The target is an N-acetyltransferase domain-containing protein from Aliiglaciecola, possibly a single domain of it: MSCTGTLVAQTERLNIRKVTTAEAFFILELVNDPDWIRHIGDRDIHNQADARRFIEDGPFVSYQKNGFGLYVFCDNRKNRPMGVCGMLQRTFLDAPDIGYAILPAYRRKGFTFEACQGVLQADCQRLGLKKVHAIISKENTQSINLIERLGFTFTKVIQHQQTDTLLYSFFK

The starting design is a nanobody, numbered sequentially along its chain rather than by an antibody scheme: EVKLVESGGGLVQPGGSLRLSCAASGSIFRFDLMGWYRQTPGKQRDLVADIWDNGSTNYGDSVKGRFTISRDNTKNTVYLQMNSLKPEDTAVYYCYGYIPMGANYWGQGTQVTVSS

Here is the predicted structure of the unmutated complex.
Amino acid sequence: MSCTGTLVAQTERLNIRKVTTAEAFFILELVNDPDWIRHIGDRDIHNQADARRFIEDGPFVSYQKNGFGLYVFCDNRKNRPMGVCGMLQRTFLDAPDIGYAILPAYRRKGFTFEACQGVLQADCQRLGLKKVHAIISKENTQSINLIERLGFTFTKVIQHQQTDTLLYSFFK
Amino acid sequence: EVKLVESGGGLVQPGGSLRLSCAASGSIFRFDLMGWYRQTPGKQRDLVADIWDNGSTNYGDSVKGRFTISRDNTKNTVYLQMNSLKPEDTAVYYCYGYIPMGANYWGQGTQVTVSS
């Protein structure tokens, strides 16, 4: 299934687009991946109808209210969805934070780094953002390494669900 | 369309109690975080209390020990038990909720007035 949403950014290997309901099957697969469940949580999404509602209640609303949100990134040759990357607005943070996930088949090839770099560049410029956060469990060393490579620096520990969570920041 | 609807506000005497409720409709997914902010005229919204889907809570300093937040995840509903109310608690109370990888949702607000 090819990605069809509005183009947000292009990188060397990726097209980064707003999610549409056409990606419902891809979203169903991604949110039920063990790493998603472990790091983000089980959202009880069991079929494509659930996945369409997830897209409608989450990314669509975020695009409308915030002007940004979770995007799908696809290879630029076959336009196949590979993962998601984008910014989120939380009430307890003073700036948007970046989030991402990728299907197992595409891991460890630099795609997540490339997608995050593309989103940071495009959305910080478009929205005039001077700061972006990342919140990460201290046990998630892969994500820590990734965001450090993206140029984020450790700011402080925050209490998140009564658990110490690392706050990193990127300054544009 | 996801909506948050507050109820339980009103007029109460100092020292009294109120219980606010906020129900979400239109979403089949559990909110990660639900809570309450309050606002007096001319001021910014202040955190009153919030509660994560795992039960973890956070309270504003001025309400600790007097207010208790709780939630029913099966109904996507959050409650605020407000005891030992003071005139300083007079405000519009706004429910809010957050869906993962999505957006923040706000209710329209309910007035709480603490006056003799």
């Amino acid at each position: 299934m090819s990605c069809t949403g509005t183009l947000v950014a292009q990188t060397e290997r990726l097209n980064i687009r707003k999610v549409t309901t056409a990606e419902a099957f891809f979203i169903l697969e991604l949110v039920n991946d063990p790493d998603w469940i472990r790091h983000i949580g089980d959202r009880d999404i069991h079929n494509q109808a659930d996945a369409r509602r997830f897209i409608e209640d989450g990314p669509f609303v975020s695009y409308q209210k915030n002007g940004f949100g979770l995007y799908v990134f696809c290879d630029n040759r076959k336009n196949r969805p590979m993962g998601v990357c984008g910014m989120l607005q939380r009430t307890f943070l003073d700036a948007p934070d970046i989030g991402y996930a990728i299907l197992p088949a595409y891991r460890r090839k630099g795609f997540t780094f490339e997608a995050c770099q593309g989103v940071l560049q495009a959305d910080c410029q478009r929205l005039g953002l001077k700061k972006v956060h990342a919140i990460i469990s201290k046990e998630n060393t892969q994500s820590i390494n990734l965001i450090e490579r993206l140029g984020f620096t450790f700011t402080k520990v925050i209490q998140h669900q009564q658990t110490d969570t690392l706050l990193y920041s990127f300054f544009k | 369309e996801v909506k948050l609807v507050e109820s339980g506000g009103g007029l109460v005497q100092p020292g009294g109690s109120l219980r606010l409720s906020c129900a979400a409709s239109g979403s089949i997914f559990r909110f990660d975080l639900m809570g309450w902010y309050r606002q007096t005229p001319g001021k910014q919204r202040d955190l009153v209390a919030d509660i994560w889907d795992n039960g973890s809570t956070n309270y504003g300093d001025s309400v600790k020990g007097r207010f208790t937040i709780s939630r029913d995840n099966t109904k996507n509903t959050v409650y605020l038990q407000m005891n030992s109310l003071k005139p300083e608690d007079t405000a519009v109370y706004y429910c809010y909720g957050y869906i993962p990888m999505g957006a923040n949702y706000w209710g329209q607000g309910t007035q709480v007035t603490v006056s003799s």

Nothing here is measured: the structures are computed, and each outcome is judged from the modelled interface.

In CDR1, binder Phe29 rests on target Ile45, Asp50, Arg53 and Phe54. Binder Asp32 and Asp53 both form salt bridges with target Arg43. CDR2 lies along target Phe92 and His160 to Gln162, while CDR3 sets Met101 against the hydrophobic target residues Trp36, Ile40, Leu70 and Leu88.

## Variant 1: Met101Trp

Against the starting design, Met101Trp in CDR3 is predicted to bind better, and it becomes the running best. Tryptophan keeps methionine's contacts with target Leu70 and Leu88 but gives up Trp36 and Ile40, and binder Ala103 leaves target Val61. These losses do not explain the gain, though a broad, rigid ring may fill the hydrophobic site more fully.

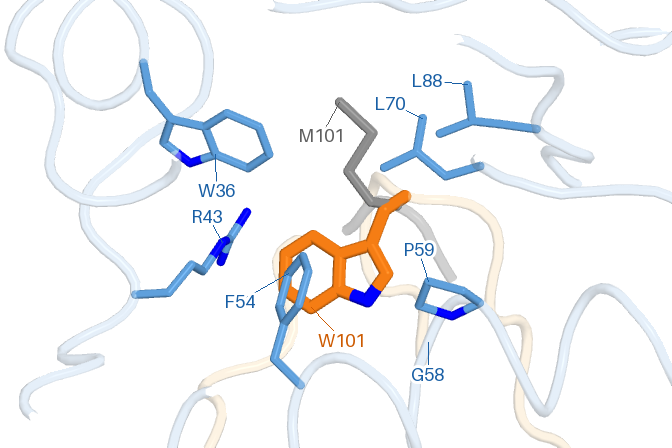
Met101Trp (old side chain gray, new orange) with target Trp36, Phe54, Leu70 and Leu88 in blue. These views use one predicted model apiece and draw its polar contacts as dashes; the description keeps to bonds found in a majority of the models.

## Variant 2: Ile28Lys + Trp52Phe + Pro100Tyr

Ile28Lys + Trp52Phe + Pro100Tyr, one in each CDR, probably gives a better binder, going by the prediction, and all three carry forward. Binder Lys28 keeps target Arg53 but loses Asp50, and binder Phe52 keeps target His160 and Gln161 but loses Phe92. Where proline touched only target Arg43, tyrosine also reaches Trp36, Ile40 and Leu88. Binder Trp101 gains target Gly69 and Met87. Fuller hydrophobic packing may outweigh the hydrogen bonds lost at binder Arg30 and Tyr105, but this variant cannot apportion the credit.

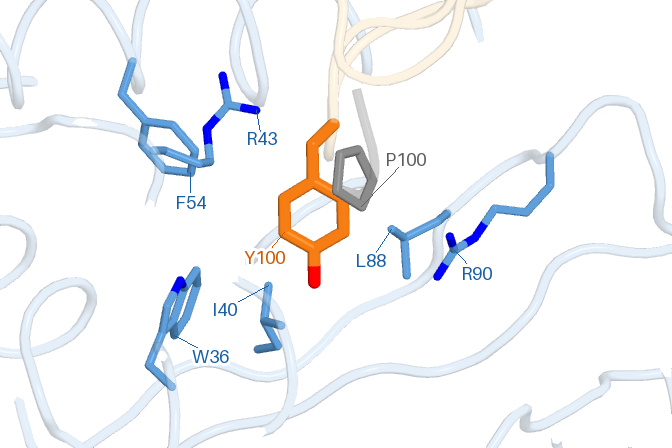
Pro100Tyr with target Trp36, Ile40, Arg43 and Leu88.

## Variant 3: Arg30Gly + Gly102Tyr + Ala103Ile

Bottom line on Arg30Gly + Gly102Tyr + Ala103Ile: far poorer predicted binding. No reliable pose emerges. In the running best, CDR1's Arg30 pairs with target Asp44, while in CDR3 the Gly102 backbone hydrogen-bonds to target Ser62 and Asn66, and Ala103 touches target Lys65. Removing a charge pair or crowding that helix could each be responsible.

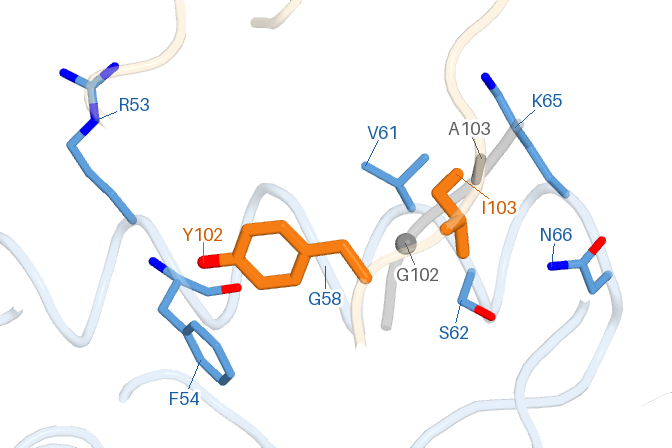
Gly102Tyr + Ala103Ile with target Val61, Ser62, Lys65 and Asn66.

## Variant 4: Tyr100Leu

Compared with the running best, Tyr100Leu is computed to be about equivalent, so tyrosine stays. Leucine keeps target Leu88 but loses Trp36, Ile40 and Arg43, and binder Trp101 loses target Gly69 and Met87. Hydrophobic contact with Leu88 may be enough here.

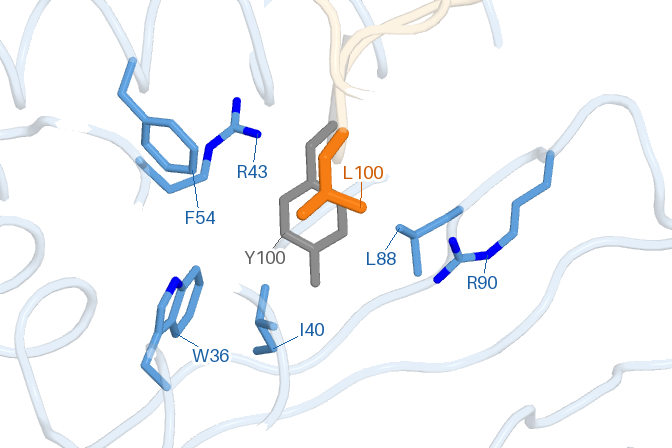
Tyr100Leu with target Trp36, Ile40, Arg43 and Leu88.

## Variant 5: Phe29Tyr + Tyr100His + Asn104Asp

Phe29Tyr + Tyr100His + Asn104Asp is expected to make a far worse binder and is dropped. Binder Tyr29 trades target Ile45 and Asp50 for Asp57 and a hydrogen bond to the Phe54 backbone. Binder His100 loses target Trp36. In CDR3, Asp104 hydrogen-bonds to target Lys65 and Thr91 instead of the Gln89 backbone, and Trp101 shifts toward target Trp36 and Ile40. Added polarity may unsettle the packing, but no single substitution can be blamed.

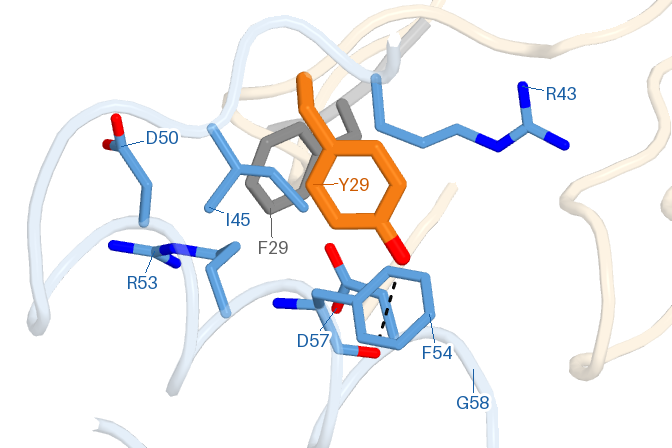
Phe29Tyr with target Ile45, Arg53, Phe54 and Asp57.

## Variant 6: Phe29Glu

Bottom line on Phe29Glu: predicted binding is essentially unaffected, and phenylalanine stays. Glutamate loses target Ile45 and Asp50 but keeps Phe54, forms a salt bridge with Arg53 and adds a backbone hydrogen bond to Asp57. The polar contacts plausibly make up for the lost ring.

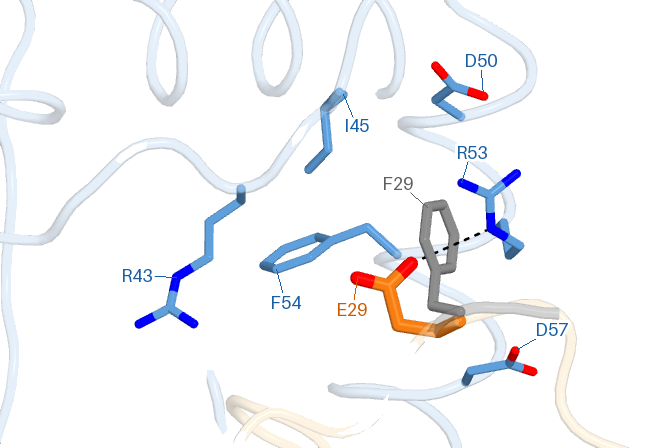
Phe29Glu with target Ile45, Arg53, Phe54 and Asp57.

## Variant 7: Asp32Tyr

Against the running best, Asp32Tyr in CDR1 is modelled as far worse and is rejected. The salt bridge with target Arg43 disappears, and tyrosine hydrogen-bonds to target His160 and Gln161 instead. Those bonds apparently cannot replace the charge pair.

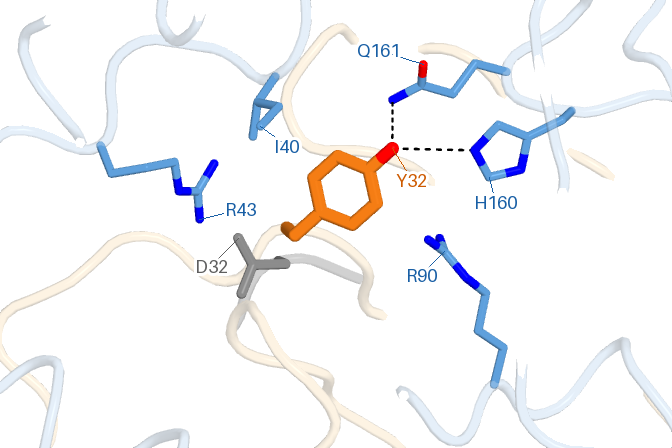
Asp32Tyr with target Arg43, His160 and Gln161.

## Variant 8: Asn104His

Asn104His is probably a worse binder, as computed, and is not kept. Histidine retains the hydrogen bond to the target Gln89 backbone and adds packing along Gln89, Arg90 and Thr91. Binder Tyr100 gains a hydrogen bond to target Arg90. Binder Trp101 loses target Gly69 and Met87, but it also did so in the neutral Tyr100Leu variant, so the contacts offer no clear explanation.

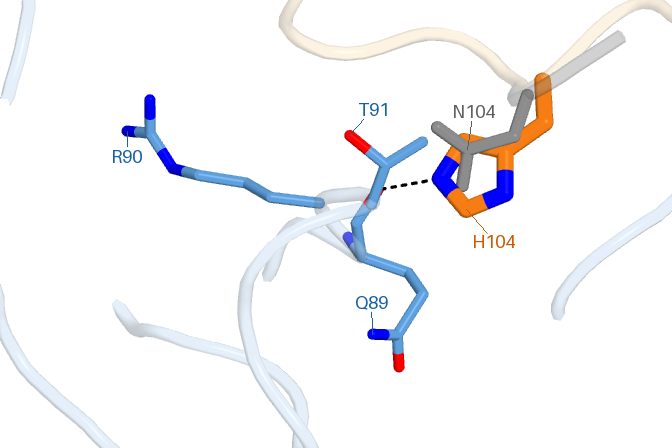
Asn104His with target Gln89, Arg90 and Thr91.

## Variant 9: Ser27Thr

Bottom line on Ser27Thr in CDR1: improved predicted binding, making it the new running best. Serine only grazes target Asp57, whereas threonine hydrogen-bonds to it. The branched side chain may hold its hydroxyl in a better orientation. The gain comes even though binder Lys28 leaves target Arg53.

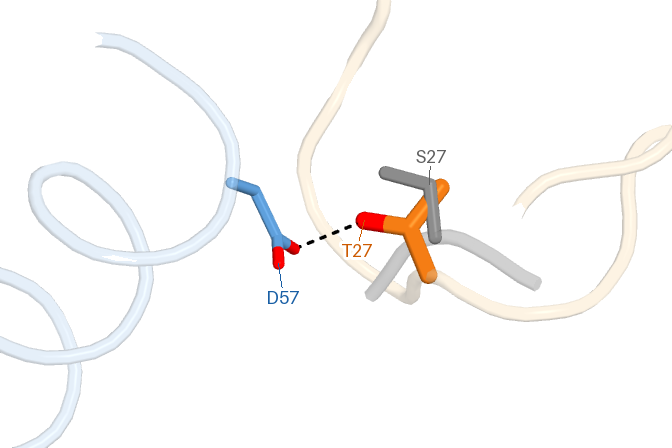
Ser27Thr with target Asp57.

## Variant 10: Tyr100Asp

Compared with the running best, Tyr100Asp is predicted to be worse, so tyrosine stays. Aspartate gains a salt bridge with target Arg90 but abandons Trp36, Arg43, Phe54 and Leu88, while binder Trp101 loses target Pro59, Gly69 and Met87. Since leucine was tolerated, this position seems to need hydrophobic character more than a ring.

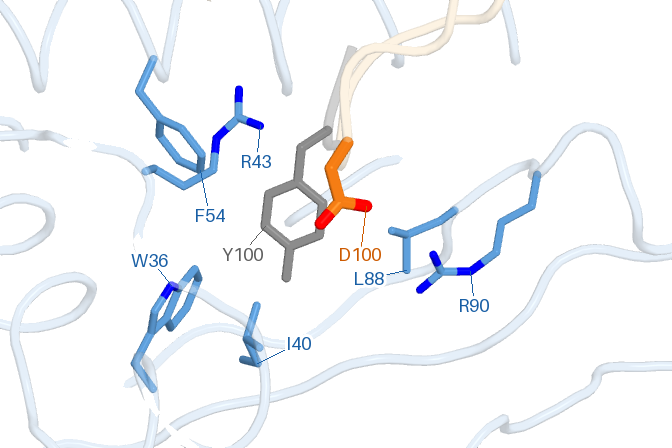
Tyr100Asp with target Trp36, Phe54, Leu88 and Arg90.

## Variant 11: Leu33Trp

Leu33Trp in CDR1 is expected to give a worse binder and is set aside. Leucine just brushes target Phe92, while tryptophan lies against both Phe92 and Arg90. However, binder Ser56 loses its packing on target Gln162, and binder Trp101 loses target Pro59. The extra bulk may push neighbouring loops out of place.

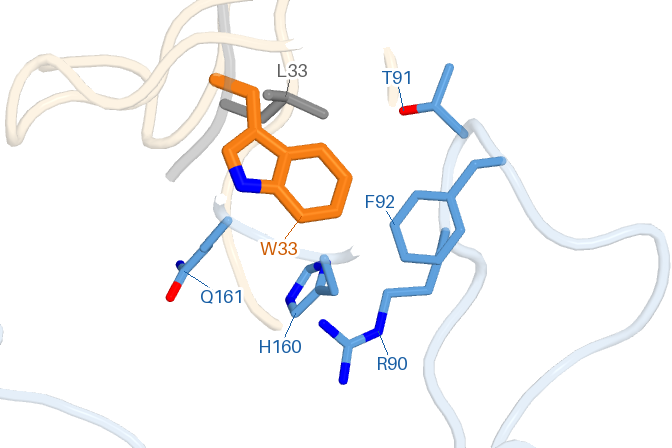
Leu33Trp with target Arg90 and Phe92.

## Variant 12: Phe52Trp

Bottom line on Phe52Trp: poorer predicted binding, so phenylalanine stays. Restoring the original CDR2 residue regains target Phe92 alongside His160 and Gln161, but binder Tyr100 loses target Trp36 and binder Trp101 loses target Pro59. The smaller ring may let CDR3 seat better, which suggests that Trp52Phe contributed to the gain in variant 2.

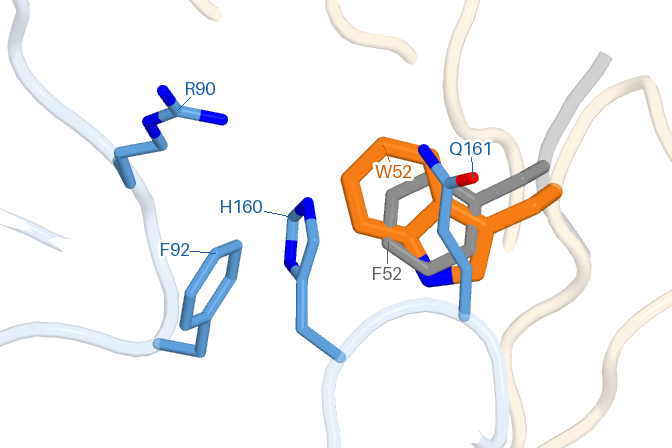
Phe52Trp with target Phe92, His160 and Gln161.

## Variant 13: Asp32Ile

Against the running best, Asp32Ile is computed to be far worse and is discarded. Isoleucine cannot form the salt bridge with target Arg43, and the model finds no convincing placement for the binder. Together with Asp32Tyr, this points to the negative charge as the feature that matters.

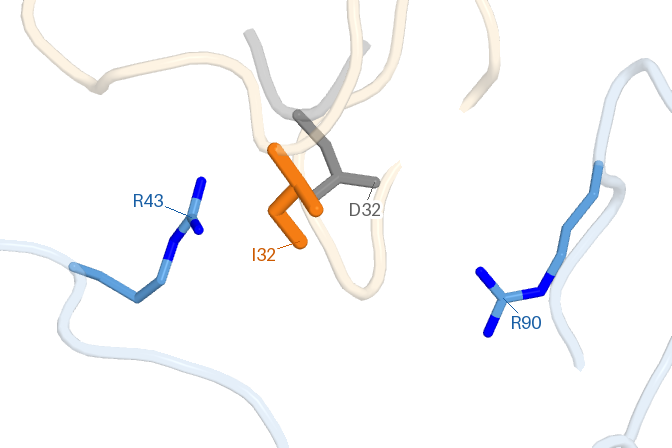
Asp32Ile with target Arg43 and Arg90.

## Variant 14: Asp53Gly

Asp53Gly in CDR2 is probably a worse binder, by prediction, and aspartate stays. Its salt bridge with target Arg43 gives way to no consistent contact. That arginine appears to favor having both acidic partners, although glycine may also loosen the loop.

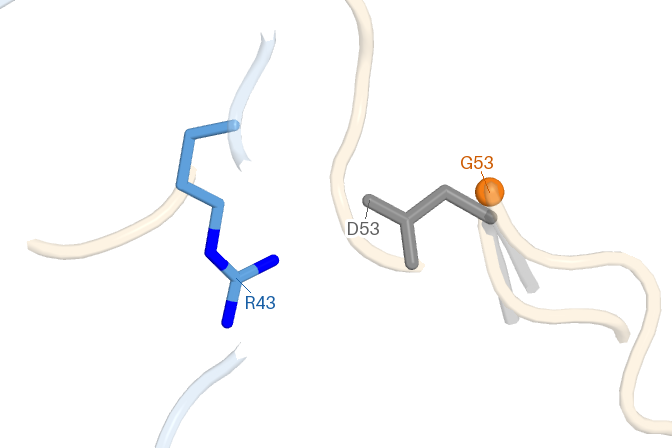
Asp53Gly with target Arg43.

## Variant 15: Asn54Tyr

Bottom line on Asn54Tyr in CDR2: poorer modelled binding, so it is dropped. Asparagine hardly reaches target Gln161, while tyrosine packs and hydrogen-bonds with both Gln161 and Gln162. In exchange, binder Phe52 loses target Gln161 and binder Thr57 loses its hydrogen bonds to target Gln162. The new contacts seem to displace more useful ones.

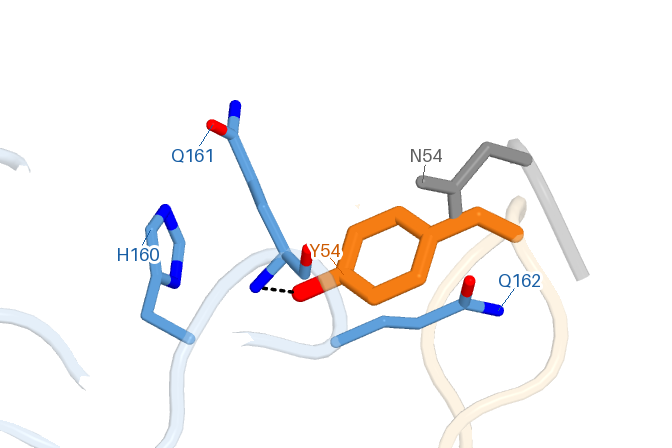
Asn54Tyr with target His160, Gln161 and Gln162.

## Variant 16: Ser56Pro

Compared with the running best, Ser56Pro in CDR2 is predicted to be about equivalent, and serine stays. Proline keeps the packing against target Gln161 and Gln162 but loses the hydrogen bond to the Gln161 backbone. That bond may add little, or a stiffer loop may offset its loss.

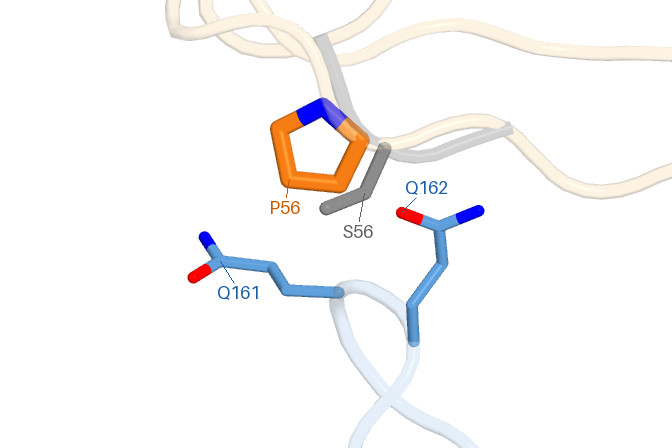
Ser56Pro with target Gln161 and Gln162.

## Variant 17: Trp101Lys

Trp101Lys is expected to make a far worse binder and is rejected. In the running best, tryptophan sits among target Phe54, Pro59, Gly69, Leu70, Gly86, Met87, Leu88 and Gly99. With lysine, no dependable pose is found. This nonpolar pocket likely offers a buried charge nothing in return for shedding its water.

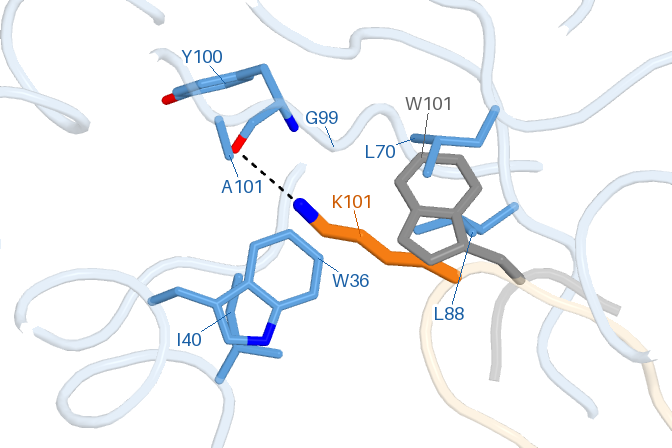
Trp101Lys with target Trp36, Ile40, Leu70 and Leu88.

## The resulting design

The overall best is variant 9, carrying Ser27Thr + Ile28Lys + Trp52Phe + Pro100Tyr + Met101Trp: EVKLVESGGGLVQPGGSLRLSCAASGTKFRFDLMGWYRQTPGKQRDLVADIFDNGSTNYGDSVKGRFTISRDNTKNTVYLQMNSLKPEDTAVYYCYGYIYWGANYWGQGTQVTVSS

It is predicted to bind far better than the starting design, with moderate confidence in the modelled interface.

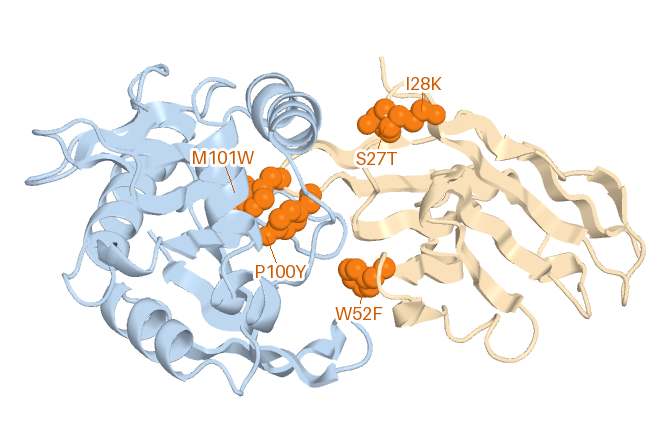
The final complex, with the target pale blue, the binder pale orange and side chains that differ from the start as orange spheres.

## What the target wants

The predictions favor a hydrophobic anchor and a charge cluster. The anchor is binder Trp101, in the pocket around target Leu70 and Leu88, supported by tyrosine or leucine at binder position 100. The cluster is binder Asp32 and Asp53 around target Arg43, with Asp32 the more sensitive to the replacements tried.

Around these, the predictions favor binder Thr27 for its hydrogen bond to target Asp57, and phenylalanine over tryptophan at binder position 52. There is some freedom at binder position 29 (phenylalanine or glutamate) and 56 (serine or proline). Binder Arg30, Gly102 and Ala103 were changed only together, so their individual roles remain open.

The predictions argue against lysine in the pocket, aspartate at binder position 100, and removing either acidic partner of target Arg43. They also disfavor the larger rings tried at binder positions 33, 52, 54 and 104, each of which gains local contacts while the interface loses others.